# Fitting a nanobody to ribosome-binding factor A

How do you bind a surface where greasy and charged side chains sit next to each other? On ribosome-binding factor A from the Terrabacteria group, one helix presents an arginine among small and hydrophobic residues, while a nearby strand offers backbone hydrogen bonds. A binder that covers this site displaces water and has to compensate the polar groups it buries.

Target sequence: MKPKQAEIAVARTLTAAIAELKDPRVPLIVTVERVQISPDLTQAKVFVSSLGEVAPLLEALQHARGHLQREVARALNLRRTPVLEFLEAGQSPFA

Starting nanobody: EVQLVESGGGTVQPGGSLRLSCEVSGTFISILALGWDRQAPGKQRELVATIDSDDNTNYADSVKGRFAISRDKDKNTVYLEMNNLKPEDTAVYYCDVFYRDLRTGAYRISWGQGTQVTVSS

Predicted complex (target, then binder):
């Protein structure tokens, strides 16, 4: 699987899975802005934003990390679960 | 907004075939991938197949060799050809669109209302 293809698949999976989380710290509108996946598909940085405060969102995503990692591994049919790191998207999305 | 219109579900005997279709429409979107998910009673929704904008496909292990996803770029339509159907394929099938909202830059996913597929003797 090519890295770009994997990034799209990870972004799709996370967009769907985050929308279904029940944690009250997850705001109604959460945006997955960007996904950067390592060439060997073992690590992924996930940049998120929301209309509300990002810190509670990041805490909720970290709490759900095991679940989200399992969803990604299942969707990409990977032998190992990629490690997800959740980050705030920042002010300059083009850097 | 994004709209998805599914068709082609129904009841067939084991070994039979069905072809699902889904028309996707919307403004200010850039479609990144189209797909099919399914949910059987009492089970979690599972991804069945995806096709991206470069026509790369991916399939669940349970359907490889039996199902084929394809699309018509001119109509924004995605298809699922299901062959050699088995009782365990019985589920509600949902098409999905994964896209970038061009006004916000955000990744978004939308699902249709679903079409029932039943495989029984």
């Amino acid at each position: 699987m090519k890295p770009k293809q994997a990034e799209i698949a990870v972004a799709r999976t996370l967009t769907a899975a985050i929308a279904e989380l029940k944690d009250p710290r997850v705001p109604l509108i959460v945006t997955v802005e960007r996904v950067q996946i390592s060439p060997d598909l073992t690590q992924a940085k996930v940049f998120v934003s929301s209309l509300g405060e990002v810190a509670p969102l990041l805490e909720a995503l970290q709490h759900a990390r095991g679940h989200l990692q399992r969803e990604v591994a299942r969707a990409l049919n990977l032998r190992r679960t990629p490690v997800l790191e959740f980050l705030e998207a920042g002010q300059s999305p083009f850097a | 907004e994004v709209q998805l219109v599914e068709s082609g579900g129904g009841t067939v005997q084991p070994g039979g075939s069905l072809r699902l279709s889904c028309e996707v429409s919307g403004t200010f979107i850039s479609i990144l991938a189209l797909g099919w998910d399914r949910q059987a009673p009492g089970k979690q929704r599972e991804l069945v197949a995806t096709i991206d904008s470069d026509d790369n496909t991916n399939y669940a292990d349970s359907v490889k060799g039996r199902f084929a996803i394809s699309r018509d770029k001119d109509k924004n339509t995605v298809y699922l050809e299901m062959n050699n159907l088995k009782p365990e394929d019985t589920a509600v099938y949902y098409c999905d669109v994964f896209y970038r909202d061009l006004r916000t830059g955000a990744y978004r996913i939308s699902w249709g209302q679903g079409t029932q597929v039943t495989v029984s003797s």

All structures and binding effects here come from calculation, not from experiment. Residues are numbered sequentially along each chain, without an antibody numbering scheme.

In the starting model, the binder's Asp37 and Asp96 form salt bridges with target Arg12. Its third binding loop, CDR3, lays Phe98 and Ile109 on the helix and Tyr107 along the strand. Each variant is built on, and compared with, the best design so far: the incumbent.

## 1. What does F98Q do in CDR3?

Result: Predicted affinity decreases sharply. Binder Phe98 rests against target Ile8, Ala11, Arg12 and Thr15, whereas the glutamine variant cannot be placed reliably on the target. A flexible, polar amide is probably a poor substitute for a broad ring on this carbon-rich patch.

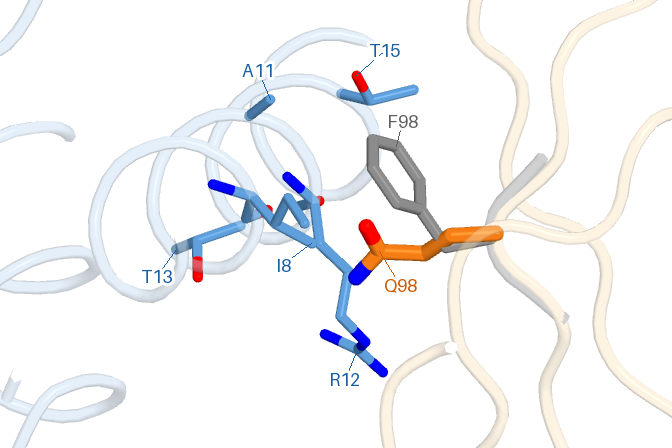
F98Q overlaid on the incumbent's model near target Ile8, Ala11, Arg12 and Thr15, with the old side chain gray, the new one orange and target residues blue. In every panel, a dashed line is a polar contact in that particular model; the text goes by what most predictions agree on, which may be fewer bonds.

## 2. How does N56K fare in CDR2?

Result: The substitution is predicted to impair binding. Binder Asn56 lies against target Gln5, and with lysine the binding geometry becomes uncertain. The extra length or positive charge may suit this spot less well than a compact amide.

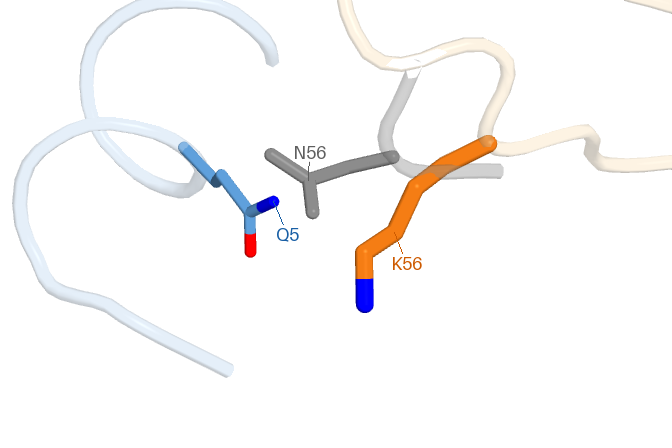
N56K beside target Gln5.

## 3. What follows from D96N in CDR3?

Result: D96N is expected to enhance affinity, and it joins the incumbent. The salt bridge to target Arg12 becomes a hydrogen bond. Binder Thr50 also settles against that arginine, while binder Trp111 loses contact with target Ala16.

Asparagine has nearly the shape of aspartate but no charge. Since binder Asp37 already pairs with the arginine, a second carboxylate may cost more to strip of water than it returns in attraction.

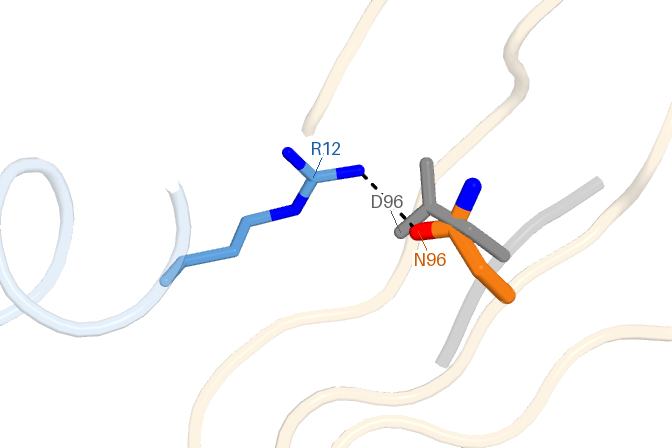
D96N beside target Arg12.

## 4. What happens with N56S in CDR2?

Result: The calculation strongly disfavors it. Serine still meets target Gln5, but binder Thr50 leaves target Arg12, and binder Asn58 loses a hydrogen bond to the backbone of target Ala75. The original asparagine may help position the surrounding loop in a way that neither serine nor lysine does.

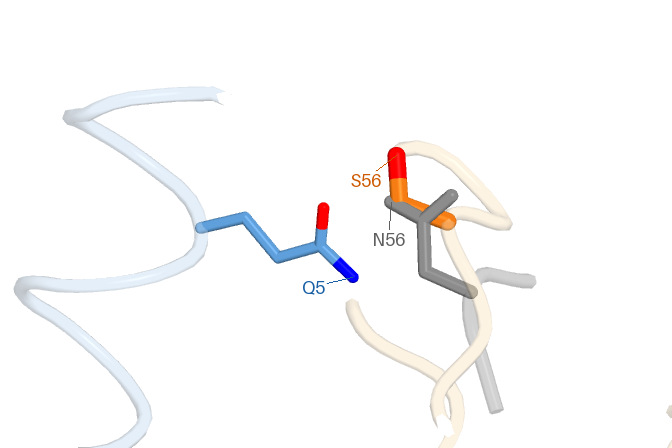
N56S next to target Gln5.

## 5. How do F98L and G105R act together in CDR3?

Result: The pair is predicted to be very harmful. In the incumbent, Phe98 covers target Ile8, Ala11 and Arg12, and Gly105 grazes target Glu33. The variant yields no dependable model of the complex. Leucine is hydrophobic but lacks the flat ring, and arginine adds bulk where glycine allowed flexibility, so either could be responsible.

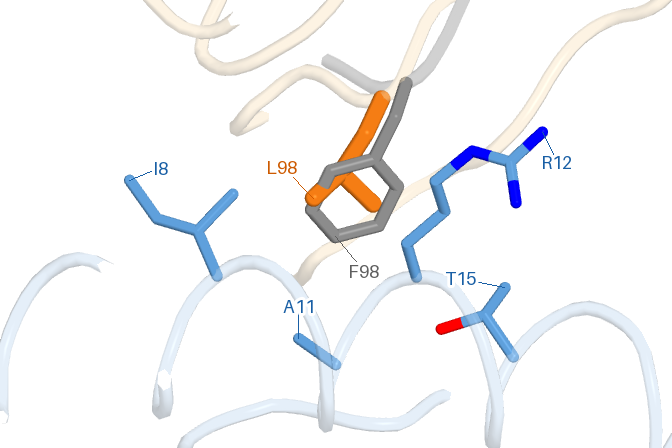
F98L among target Ile8, Ala11, Arg12 and Thr15.

## 6. What about R100K with L102F in CDR3?

Result: Predicted affinity decreases. Binder Arg100 has a marginal contact with target Glu33 that lysine does not maintain, and binder position 102 has no consistent target partner with either side chain. Arginine's longer reach may matter, but the two substitutions cannot be separated.

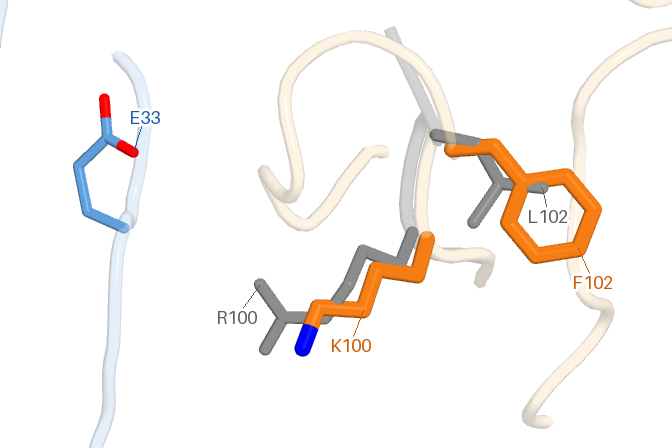
R100K and L102F, shown with target Glu33.

## 7. What do T50I and D52E do in CDR2?

Result: Together they are expected to reduce affinity greatly. Binder Thr50 sits against target Arg12, and binder Asp52 just reaches target Gln5. With both replaced, the nanobody's placement is uncertain. Each new side chain is larger, so crowding against the helix is one possible cause.

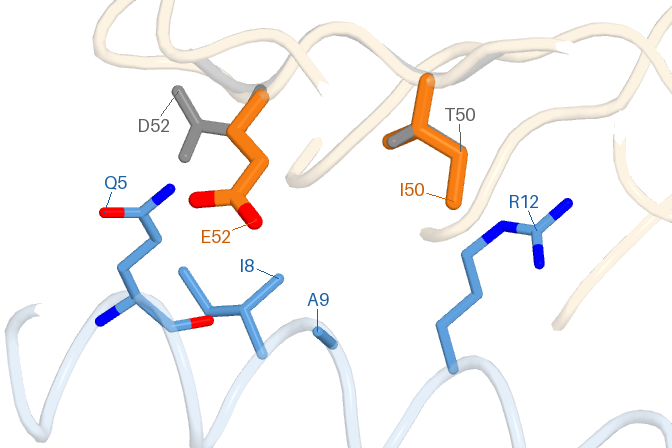
T50I and D52E overlaid on the incumbent's model near target Gln5, Ile8, Ala9 and Arg12.

## 8. How does I109L fare in CDR3?

Result: It is disfavored by the calculation. Leucine touches the same target residues as isoleucine: Arg12, Thr15 and Ala16. Elsewhere, binder Arg108 gains a hydrogen bond to target Thr31, but binder Arg45 loses its salt bridge to target Glu20 and binder Asn56 leaves target Gln5. Moving a side-chain branch by one carbon may be enough to shift how the nanobody sits.

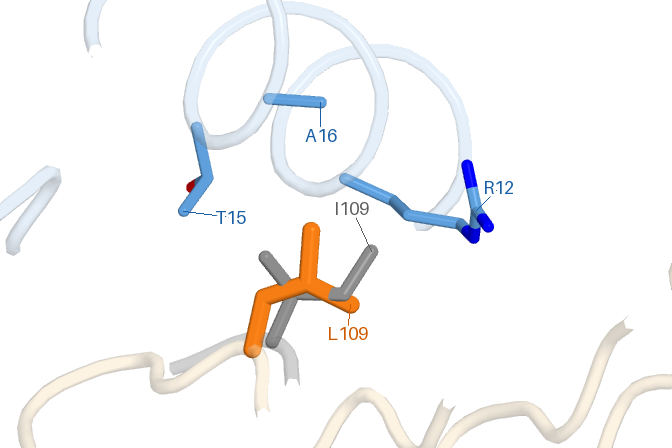
I109L against target Arg12, Thr15 and Ala16.

## 9. What comes of G105K plus Y107I in CDR3?

Result: This variant is predicted to impair binding severely. Binder Tyr107 contacts target Ala11, Val32, Glu33 and Arg34, and shares a backbone hydrogen bond with that valine, while binder Gly105 only skims target Glu33. No trustworthy arrangement emerges for the variant. Isoleucine may fail to span helix and strand as a ring does, though the lysine could also contribute.

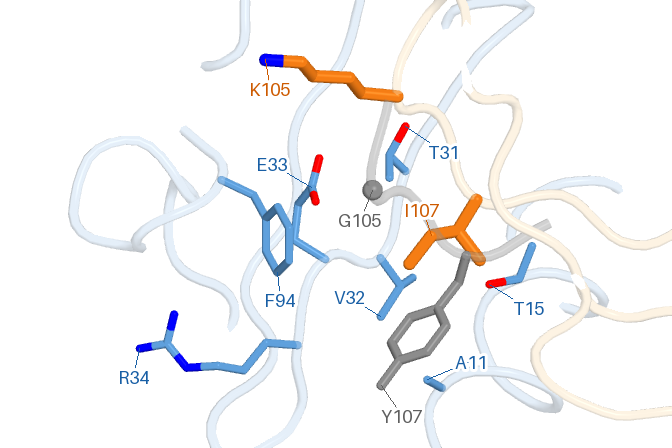
Y107I and G105K near target Ala11, Thr15 and the strand from Thr31 to Arg34.

## 10. What about T57L in CDR2 with Y107F in CDR3?

Result: Predicted affinity increases, and both substitutions are carried forward. Binder Phe107 keeps the tyrosine's contacts and backbone hydrogen bond, so the hydroxyl appears dispensable. Binder Leu57 makes a hydrogen bond through its backbone to target Gln5, where threonine had no lasting contact. Binder Arg100 also gains one to the backbone of target Glu33.

Both new bonds involve main-chain atoms, suggesting that the loops are better seated. Neither substitution can be credited alone.

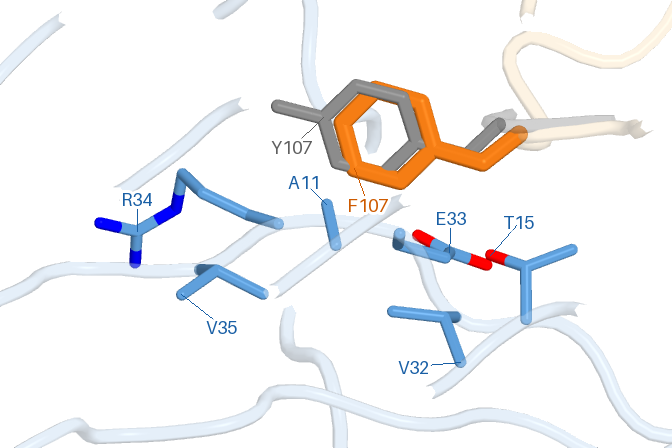
Y107F near target Ala11, Thr15 and the strand from Val32 to Val35.

## 11. What does the CDR3 reversal N96D do?

Result: Restoring aspartate is predicted to be very harmful. The hydrogen bond to target Arg12 becomes a salt bridge again, and binder Arg100 loses its bond to the backbone of target Glu33. The calculation now prefers the neutral amide in two backgrounds, a reminder that a salt bridge need not be a net gain.

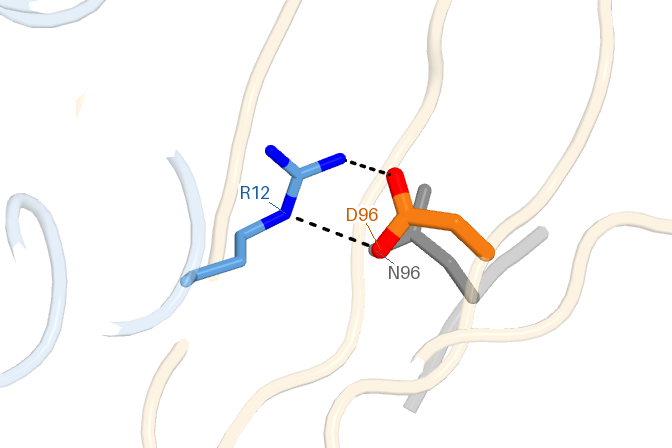
N96D beside target Arg12.

## 12. How does R108K fare in CDR3?

Result: The swap is predicted to be harmless but offers no clear gain, so the incumbent keeps Arg108. Both side chains only brush target Thr15, and both are positive, which is consistent with the interface changing little.

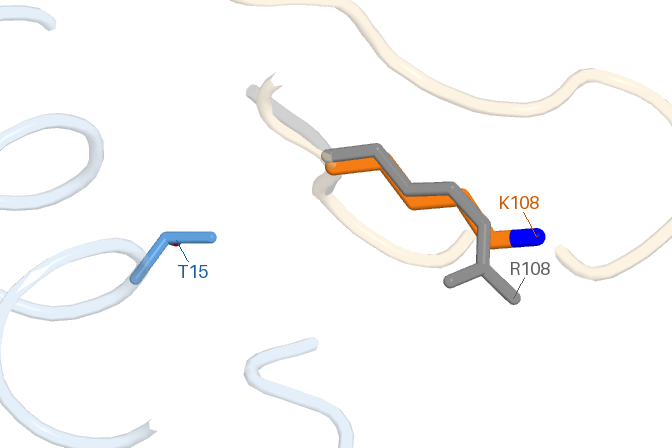
R108K near target Thr15.

## 13. What happens with N96R in CDR3?

Result: A large decrease in affinity is predicted. Binder Asn96 hydrogen-bonds to target Arg12, whereas the arginine variant has no reliably modelled binding mode. A long, positive side chain would plausibly crowd and repel the target's arginine. At this position, the neutral residue outperforms both charges tried.

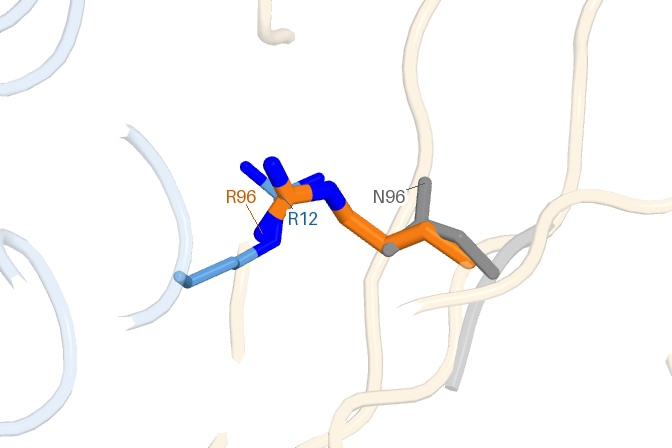
N96R overlaid on the incumbent's model beside target Arg12.

## 14. What is the effect of D52I in CDR2?

Result: It is strongly disfavored by the calculation. Isoleucine keeps aspartate's contact with target Ile8 and adds target Ala9, while binder Ser53 and Asn56 gain hydrogen bonds to target Gln5. In CDR3, however, Arg100 loses its bond to target Glu33, Ala106 leaves target Thr31, and Ile109 leaves target Ala16. A closer fit at one loop may pull another out of place.

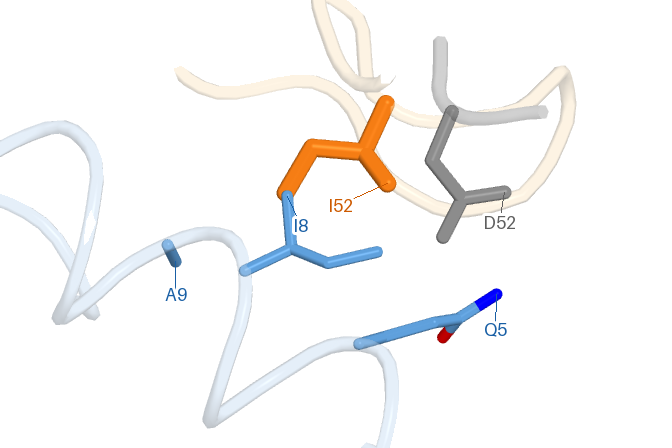
D52I near target Gln5, Ile8 and Ala9.

## 15. What does A106G do in CDR3?

Result: A106G is predicted to improve binding and enters the incumbent. Alanine rests on target Thr31, while glycine makes only glancing contact with target Thr31 and Val32. The contacts do not explain the gain. Glycine's backbone freedom may help the neighbouring binder Phe107 lie along the strand with less strain.

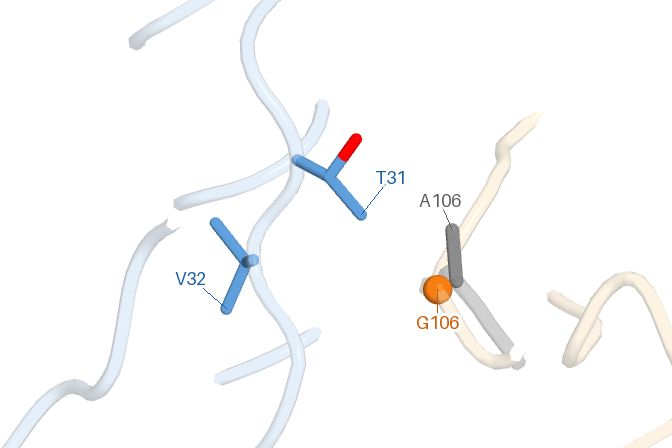
A106G beside target Thr31 and Val32.

## 16. How do D52L in CDR2 and F107A in CDR3 combine?

Result: They are expected to reduce affinity substantially. Binder Ala107 only skims target Thr31 and Val32, giving up the ring's packing and the backbone hydrogen bond. Binder residue 52 shifts from target Ile8 to Gln5, where binder Asp54 gains contact and Asn56 loses it. Binder Gln44 also loses its hydrogen bond to target Glu71. Ring loss is a plausible cause, but D52I suggests that replacing the aspartate can be costly too.

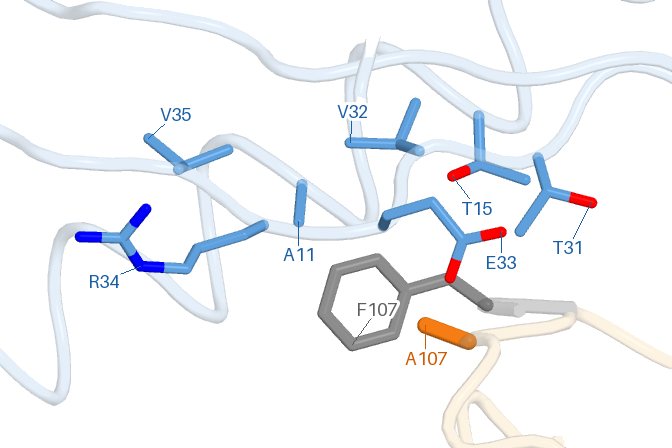
F107A near target Ala11, Thr15 and the strand from Thr31 to Val35.

## 17. What follows from F98Y in CDR3?

Result: Predicted affinity decreases steeply. Tyrosine retains target Ala11, Arg12 and Thr15 as neighbours but loses Ile8. Binder Phe107 parts from target Ala11, and the hydrogen bonds from binder Gln44 and Arg100 to target Glu71 and Glu33 disappear. This snug patch probably has neither room nor a partner for the added hydroxyl.

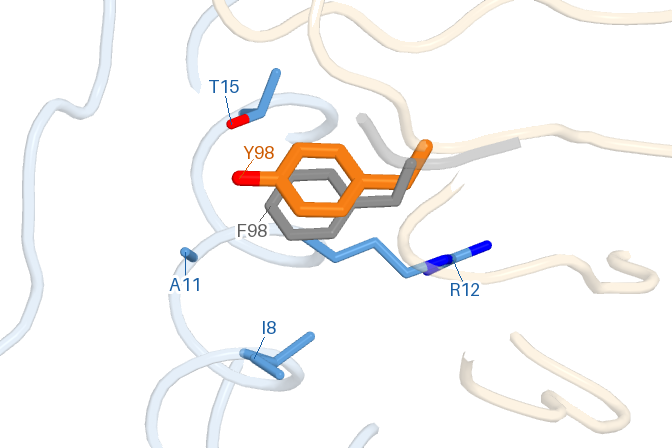
F98Y among target Ile8, Ala11, Arg12 and Thr15.

## The resulting design

The overall best design carries T57L, D96N, A106G and Y107F. The calculation strongly favors it over the starting nanobody and models its interface with confidence.

Final sequence: EVQLVESGGGTVQPGGSLRLSCEVSGTFISILALGWDRQAPGKQRELVATIDSDDNLNYADSVKGRFAISRDKDKNTVYLEMNNLKPEDTAVYYCNVFYRDLRTGGFRISWGQGTQVTVSS

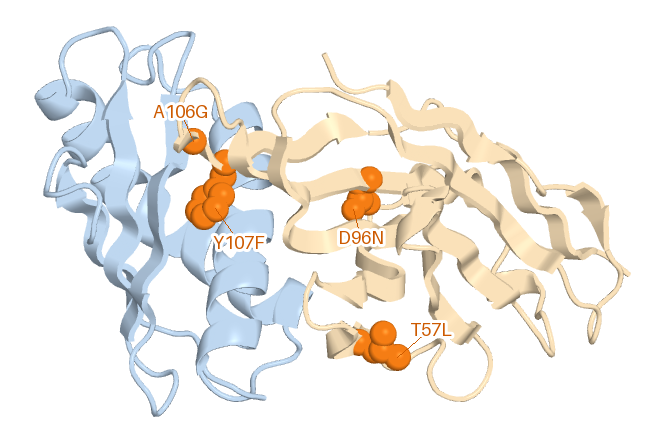
The whole final complex, with the target pale blue, the binder pale orange and side chains that differ from the start as orange spheres.

## What this target wants from a binder

On the helix, the predictions favor precisely shaped hydrophobic side chains. Binder Phe98 covers target Ile8, Ala11, Arg12 and Thr15, and binder Ile109 extends that cover to target Ala16. Even their close relatives, tyrosine and leucine respectively, are disfavored.

Around target Arg12, they favor one acidic partner, binder Asp37, supported by neutral Asn96 and Thr50. Along the strand, the preferred binder has an aromatic ring at 107 with its backbone bonded to target Val32, glycine at 106, and Arg100 reaching the backbone of target Glu33.

In CDR2, the predictions favor keeping the short, polar Asp52 and Asn56. The binder's framework adds polar links, from Gln44 to target Glu71 and from Arg45 to target Glu20.

The calculations argue against removing either ring, adding polarity at binder position 98, or placing a charge at 96. They also warn against judging a substitution by its nearest neighbours, since a variant can keep or add local contacts while giving up others across the interface.